# Shaping a nanobody against a Rhodococcus thioesterase-domain protein

The target, an acyl-CoA thioesterase domain-containing protein from an unclassified Rhodococcus: MDDDTVVDAPIRRFWFRAEPLGHSAPQNLHRAIVAFASDRSLLPVIAKTRGDLGSAGEQKVASVDHALWFHQDVQIGEWLLYVQDSPHSAARGLGTARGLIYSCTGDLIATVTQQGFRQ

The starting nanobody: QVQLVESGGGLVQAGGSLRLSCAASGFTFSILVMYWYRQAPGKEREWVAAIFSRGGSTRYADSVKGRFTISRDNAKNTVYLQMNSLKPEDTAVYYCNVLAYANKYFLKHYWGQGTQVTVSA

Co-folded model of the target and the binder:
């Protein structure tokens, strides 16, 4: 469940996974799925930290950039912890979000950055 | 009512070609990626190829790379698998699969009924 944190530069944390992909799925497929899944869930952090959403997330926010650095192999079939914040935002225009993705054992799997454009 | 309908399977001699189609309908959740999987008799289902819903990025299992091509037609909500240079080892039931959000935290597979591909020596 998302935690819609308030006023103080909030950190959003949630667990996510997919059903297992099967033994034959290569690492680059796991990584691609994580990259695509991490993109969509990061947009609300940009919107929430601006503090102007009366109707929680109905604002039009679109991803402009989305980058990941994988530090080690990942299994999308296992629970991953996504920790997100937004270090920079403006009322309109570009906001920046970032994230860290951890394995269930606490290993840092990936570092994520994203810019989103708010109309 | 999620529905995935595969077609295009059949019997073909080694070295031949087939094109599989999968028409997807009824999805109310965001689709992340569409797949082809296959299952030979007595074996676990194995992944073959994937195409992502955004940007059209593709991935292939090593055993089919260079021989198979996955593509999609967004207007028809259909994914294709062009299979060239078929080998007897490619004999399997081929399944269309969609990985889509069941909720914001969990992605779930949705499977078609499968189509038989038989490659004779």
């Amino acid at each position: 469940m998302d935690d819609d944190t308030v006023v103080d530069a909030p950190i959003r944390r949630f667990w996510f996974r997919a059903e297992p992909l099967g033994h034959s799925a290569p690492q680059n497929l796991h990584r691609a799925i994580v990259a695509f899944a991490s993109d969509r869930s990061l947009l609300p952090v940009i919107a929430k930290t601006r503090g102007d959403l009366g109707s929680a997330g109905e604002q039009k926010v679109a991803s402009v950039d989305h980058a990941l650095w994988f530090h080690q192999d990942v299994q999308i079939g296992e629970w991953l912890l996504y920790v997100q914040d937004s270090p920079h935002s403006a009322a309109r225009g570009l906001g920046t979000a970032r994230g860290l993705i951890y394995s269930c054992t606490g290993d840092l799997i990936a570092t994520v950055t994203q810019q989103g454009f708010r109309q | 009512q999620v529905q995935l309908v595969e077609s295009g399977g059949g019997l073909v001699q080694a070295g031949g070609s087939l094109r599989l189609s999968c028409a997807a309908s009824g999805f109310t959740f965001s689709i992340l990626v569409m797949y082809w999987y296959r299952q030979a008799p007595g074996k676990e289902r194995e992944w073959v190829a994937a195409i992502f819903s955004r940007g059209g990025s593709t991935r292939y299992a090593d055993s089919v790379k260079g021989r198979f091509t996955i593509s999609r037609d967004n207007a028809k909500n259909t994914v294709y698998l062009q299979m060239n240079s078929l080998k007897p080892e490619d004999t399997a039931v081929y399944y269309c699969n969609v990985l889509a959000y069941a909720n914001k935290y969990f992605l779930k597979h949705y499977w078609g009924q499968g189509t038989q591909v038989t490659v004779s020596a």

Numbering runs sequentially along each chain, following no antibody scheme.

The site has two main parts. A helical face of the target offers hydrophobic Leu29, Ala32, Ile33, Phe36 and Ala37, bordered by charged Asp39 and Arg40. Nearby, a target strand and loop, from Arg17 to Pro20, offer backbone hydrogen bonds to the binder's CDR3 loop.

Every structure and outcome here comes from computation, with nothing measured at the bench. Each round mutates the incumbent, the best binder so far.

## Round 1: Leu32Met, Leu107Ile

Which way does predicted affinity move with Leu32Met and Leu107Ile?

Prediction: Sharply downward.

In the incumbent, Leu32 of CDR1 rests on target Phe36 and Ala37, while Leu107 of CDR3 covers target Ala18 and pairs its backbone with target Arg17 and Glu19. The variant has no reliable modelled pose. Both mutations preserve hydrophobicity, so shape may matter.

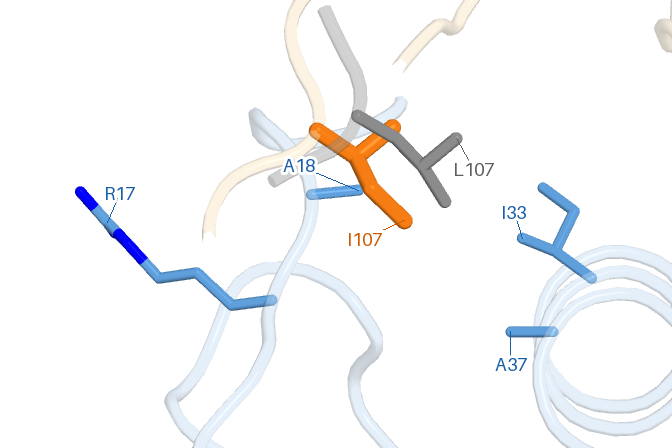
Leu107Ile beside target Arg17, Ala18, Ile33 and Ala37, with the old side chain gray, the new orange and the target blue. These views use one predicted model apiece and draw its polar contacts as dashes; the text counts only contacts that most of the models share.

## Round 2: Arg54Ile, Leu99Phe, Lys108His

Do Arg54Ile, Leu99Phe and Lys108His weaken or strengthen the modelled grip?

Prediction: They weaken it greatly.

Binder Arg54 and Lys108 form salt bridges with target Asp39 and Glu19, respectively, and binder Leu99 sits against target Ala18 and Ile33. The variant cannot be placed confidently; lost charge or added bulk could be responsible.

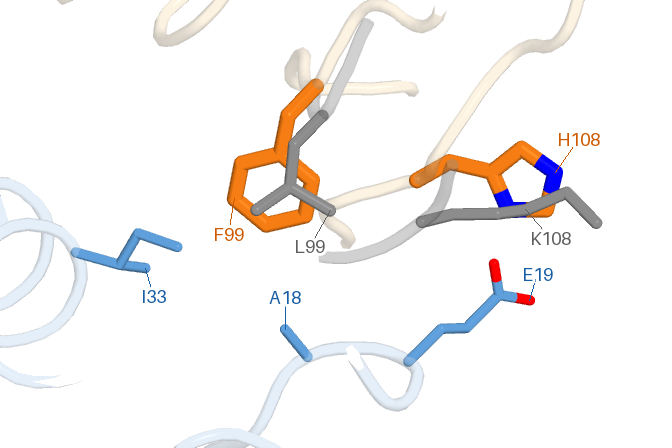
Leu99Phe and Lys108His, overlaid on the incumbent's pose, near target Ala18, Glu19 and Ile33.

## Round 3: Tyr101Trp, Tyr105Ser

Are Tyr101Trp and Tyr105Ser harmful or helpful to the computed complex?

Prediction: Helpful, and both carry forward.

In CDR3, Tyr101 only grazes target Ala37 and Arg40, whereas the larger tryptophan lies against both and reaches target Phe16. Binder Ser105 gives up tyrosine's contact with target Phe14, but keeps the backbone pairing with Arg17, hydrogen-bonds to the Trp15 backbone and touches Trp79. Either mutation could supply the gain.

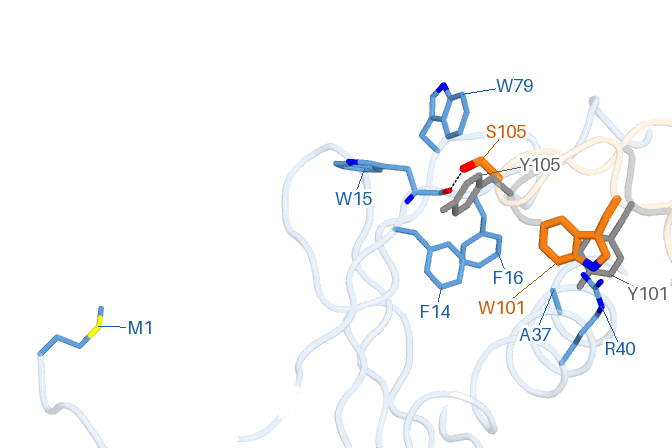
Tyr105Ser and Tyr101Trp among target Phe14, Trp15, Phe16, Ala37, Arg40 and Trp79.

## Round 4: Arg54Tyr, Ser105Gly, Leu107Ile

Do Arg54Tyr, Ser105Gly and Leu107Ile leave predicted binding unchanged?

Prediction: No, it falls steeply.

No dependable pose emerges. Tyrosine lacks the charge that pairs with target Asp39, glycine has no hydroxyl for target Trp15, and isoleucine reshapes the side chain over target Ala18.

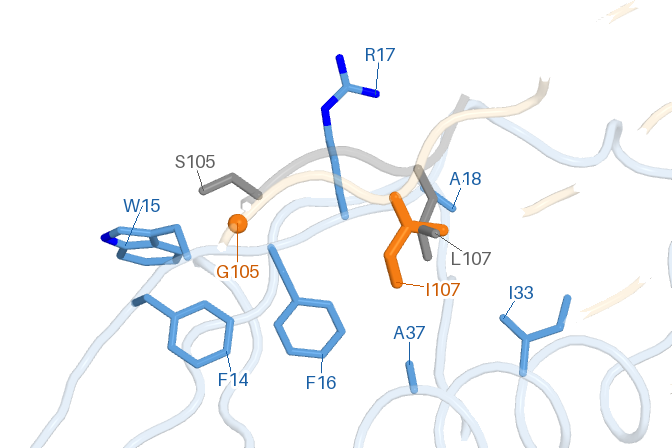
Leu107Ile and Ser105Gly along target Phe14 through Ala18.

## Round 5: Ser30Arg, Phe52Ser

Where does computed affinity go with Ser30Arg and Phe52Ser?

Prediction: Downward.

Binder Phe52, in CDR2, covers target Ala32, Ile33 and Phe36, while binder Ser30 merely brushes target Arg40. Neither replacement holds a contact. Some packing appears elsewhere, but framework Tyr37 and Trp47 lose their hydrogen bonds to target Leu21 and Ser24. The missing ring plausibly unsettles the fit.

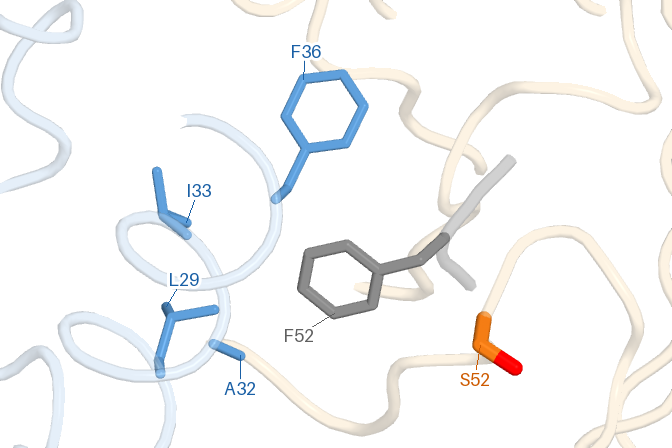
Phe52Ser facing target Leu29, Ala32, Ile33 and Phe36.

## Round 6: Ser30Ala, Tyr35Arg, Leu99Met

Do Ser30Ala, Tyr35Arg and Leu99Met loosen or tighten the expected grip?

Prediction: They loosen it severely.

Binder Ser30 contributes little contact, but Tyr35 meets target Leu29, and binder Leu99 meets target Ala18 and Ile33. Arginine may be unwelcome on this hydrophobic patch, though the variant's pose is too uncertain to tell.

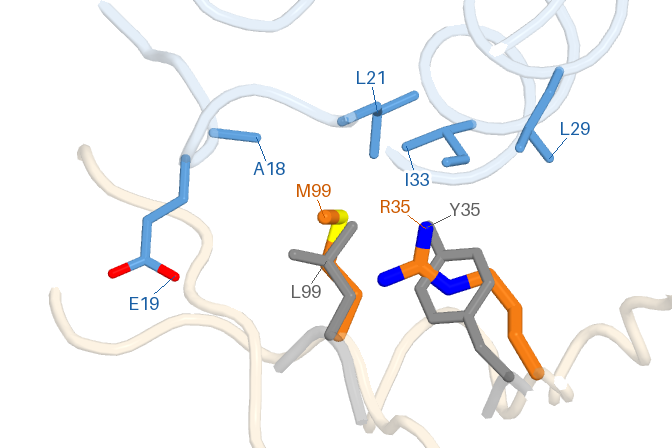
Leu99Met and Tyr35Arg near target Ala18, Leu21, Leu29 and Ile33.

## Round 7: Arg59Asn, Trp101Glu, His109Asn

Do Arg59Asn, Trp101Glu and His109Asn help or harm the modelled complex?

Prediction: They harm it greatly.

Binder Asn59 loses only glancing contacts with target Asn28 and Ala32, and binder Asn109 preserves the bonds to target Glu19 and Pro20. Binder Glu101 gains a salt bridge to target Arg40 but forfeits tryptophan's broad packing, probably a poor exchange.

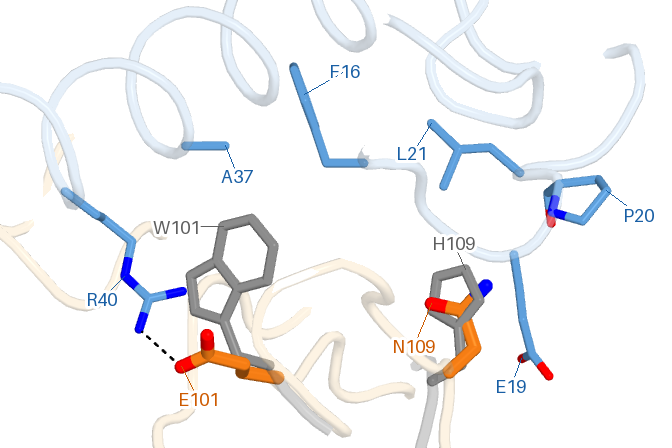
His109Asn and Trp101Glu with target Phe16, Glu19, Pro20, Ala37 and Arg40.

## Round 8: Arg54Glu, Leu99Phe, Phe106Asn

Is computed binding the same after Arg54Glu, Leu99Phe and Phe106Asn?

Prediction: No, it drops a long way.

Without a trustworthy pose, we can only infer causes. Glutamate may repel target Asp39, phenylalanine may crowd target Ala18 and Ile33, and asparagine removes a ring lying across target Arg17 and Glu19.

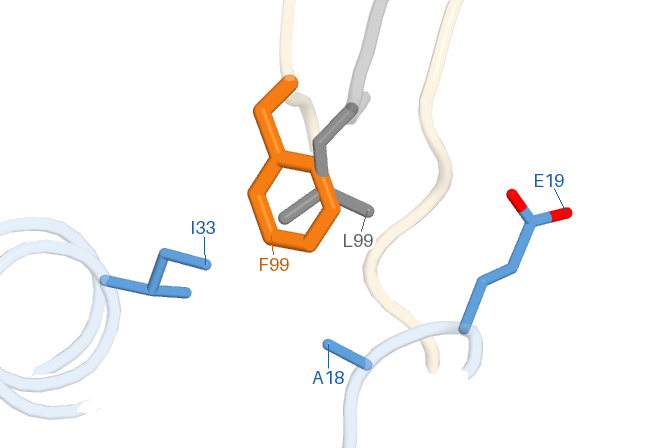
Leu99Phe beside target Ala18, Glu19 and Ile33.

## Round 9: Phe52Met, Leu107Glu

In which direction do Phe52Met and Leu107Glu move predicted affinity?

Prediction: Far downward.

Methionine replaces the flat ring on the target helix, and glutamate brings charge to a hydrophobic contact with target Ala18. Burying that charge would likely be costly, but the variant's placement is unresolved.

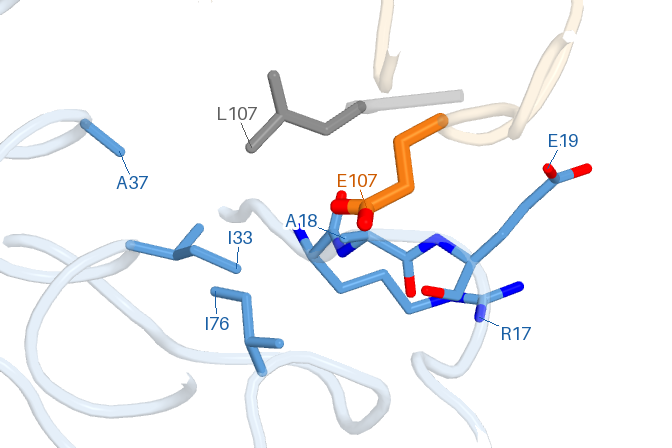
Leu107Glu, overlaid on the incumbent's pose, near target Arg17, Ala18, Glu19 and Ile33.

## Round 10: Leu32Arg, Ser105Met

Is the modelled grip weaker or stronger with Leu32Arg and Ser105Met?

Prediction: Weaker.

Binder Arg32 abandons leucine's contacts with target Phe36 and Ala37, and binder Arg54 also slips off that phenylalanine. Binder Met105 keeps the backbone pairing and lies against target Trp15 and Trp79, but loses serine's hydrogen bond. The new packing apparently fails to compensate.

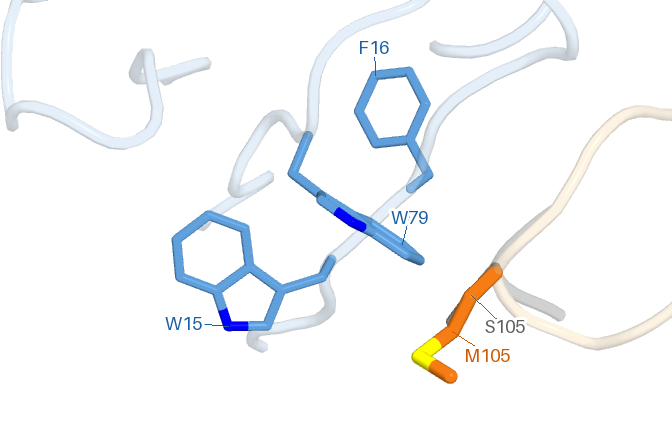
Ser105Met beside target Trp15, Phe16 and Trp79.

## Round 11: Leu32Asp, Leu107Tyr

Are Leu32Asp and Leu107Tyr helpful or harmful to the predicted complex?

Prediction: Very harmful.

No convincing arrangement is found. Aspartate seems ill suited to target Phe36 and Ala37, and tyrosine may be too large for leucine's place over target Ala18.

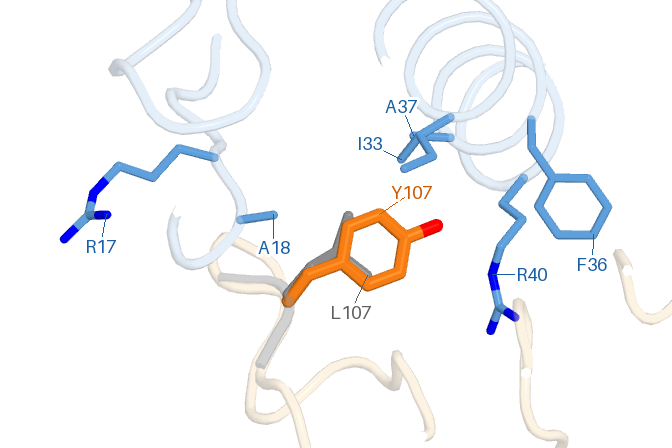
Leu107Tyr among target Arg17, Ala18, Ile33, Phe36, Ala37 and Arg40.

## Round 12: Leu32Val, Leu107Val

Does expected binding hold steady with Leu32Val and Leu107Val?

Prediction: No, it declines sharply.

The pose is again uncertain. Valine is shorter than leucine and branches nearer the backbone, so it may fall short of target Phe36 and Ala37 at one position, or target Ala18 at the other.

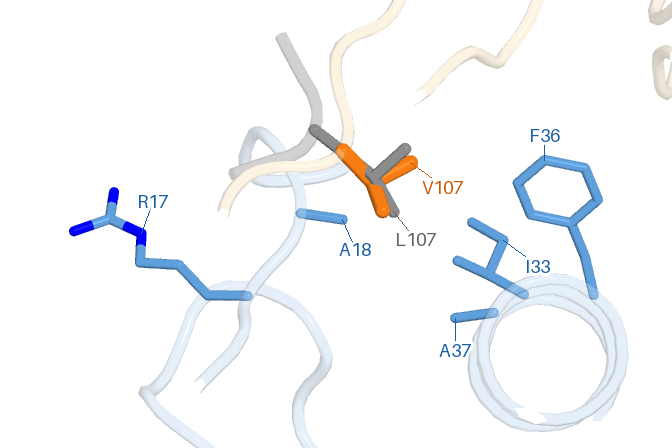
Leu107Val near target Arg17, Ala18, Ile33, Phe36 and Ala37.

## Round 13: Phe52Tyr, Arg54Ser

Which way does modelled affinity shift with Phe52Tyr and Arg54Ser?

Prediction: Downward.

Binder Tyr52 adds a hydrogen bond to the backbone of target Ala32 but leaves Ile33 and Phe36. Binder Ser54 loses both target Phe36 and Asp39, and the two framework hydrogen bonds vanish as in round 5. One new bond seems insufficient repayment.

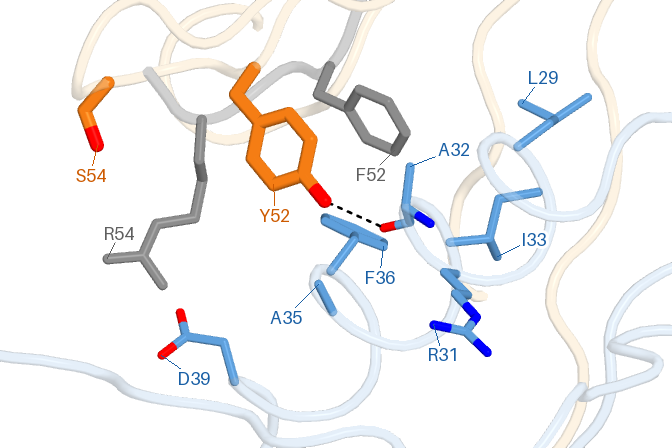
Phe52Tyr and Arg54Ser facing target Ala32, Ile33, Phe36 and Asp39.

## Round 14: Arg54Lys, Gly55Asn, His109Gln

Do Arg54Lys, Gly55Asn and His109Gln weaken or strengthen the computed grip?

Prediction: They strengthen it, and all three carry forward.

Binder Lys54 retains target Phe36 and the Asp39 salt bridge, now also nestling against that aspartate. Binder Asn55 reaches target Phe36, where glycine makes no lasting contact. Binder Gln109 keeps histidine's interactions and adds a hydrogen bond to target Glu19's backbone, although binder Lys108 stops packing there. The credit cannot be separated.

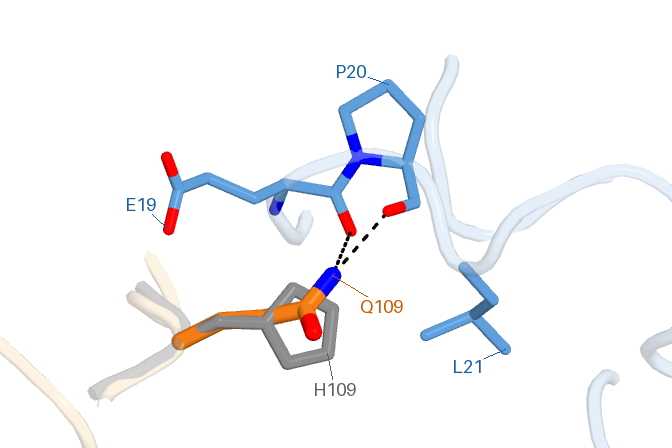
His109Gln beside target Glu19, Pro20 and Leu21.

## Round 15: Ser30Pro, Phe106Tyr

Do Ser30Pro and Phe106Tyr harm or help the modelled complex?

Prediction: Neither; they are roughly neutral, and the incumbent stays.

Binder position 30 has no stable contact before or after. Binder Tyr106 lies across target Arg17 and Glu19 as phenylalanine does, suggesting either ring serves.

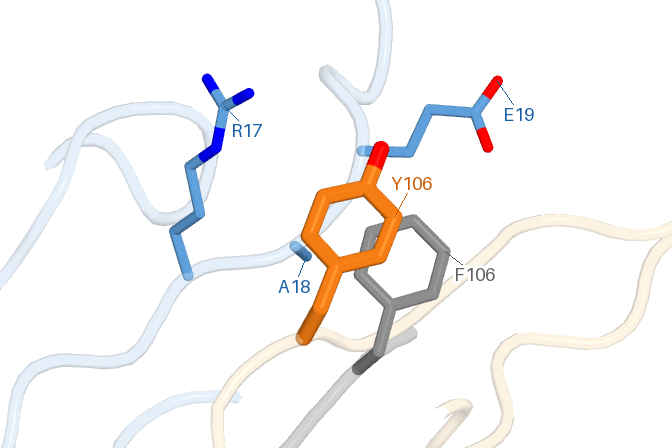
Phe106Tyr with target Arg17, Ala18 and Glu19.

## Round 16: Phe29Thr, Lys104Pro, Phe106Tyr

Do Phe29Thr, Lys104Pro and Phe106Tyr leave predicted binding unchanged?

Prediction: Yes, essentially, so none is kept.

Binder position 29 remains unengaged, position 104 still only skims target Phe14, and binder Tyr106 again preserves the ring's contacts.

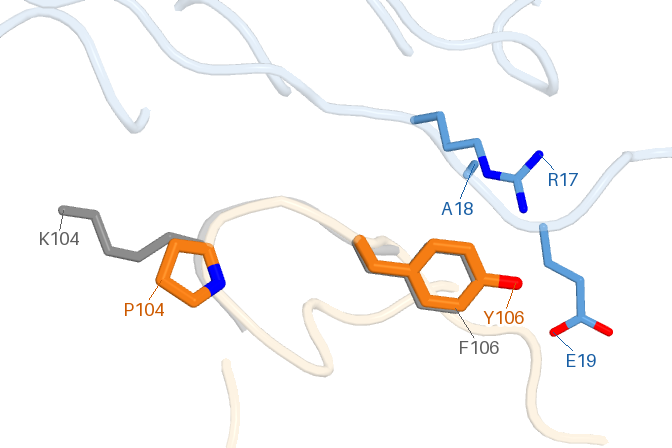
Phe106Tyr and Lys104Pro with target Arg17, Ala18 and Glu19.

## The resulting design

The best design combines Arg54Lys, Gly55Asn, Tyr101Trp, Tyr105Ser and His109Gln. Its interface is confidently modelled, and it is predicted to bind far better than the start.

Its sequence: QVQLVESGGGLVQAGGSLRLSCAASGFTFSILVMYWYRQAPGKEREWVAAIFSKNGSTRYADSVKGRFTISRDNAKNTVYLQMNSLKPEDTAVYYCNVLAWANKSFLKQYWGQGTQVTVSA

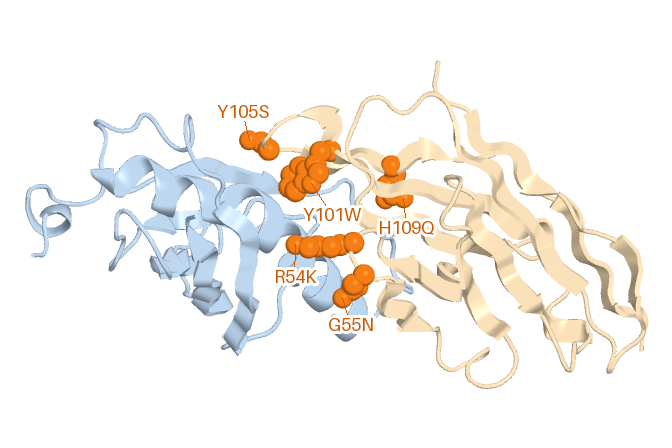
The whole complex, with the target pale blue, the binder pale orange and side chains differing from the start as orange spheres.

## What this target wants

On the helical face, the predictions favor closely fitted hydrophobic side chains: binder Leu32, Phe52, Leu99 and Trp101. They also favor a positive charge at binder position 54, opposite target Asp39, with binder Asn55 beside target Phe36.

Along the strand and loop, they favor backbone pairing through binder positions 105, 107 and 109, best seen with a small hydroxyl-bearing serine, a leucine and a hydrogen-bonding glutamine, respectively. Binder position 106 accepts phenylalanine or tyrosine, while framework Tyr37 and Trp47 hold the target loop farther along.

The predictions discourage putting charge on hydrophobic contacts or trading aromatic packing for a single polar bond. Every variant replacing binder Leu32, Phe52, Leu99 or Leu107 fares worse, even with conservative substitutions. Since none of those mutations appears alone, each position's importance remains an inference.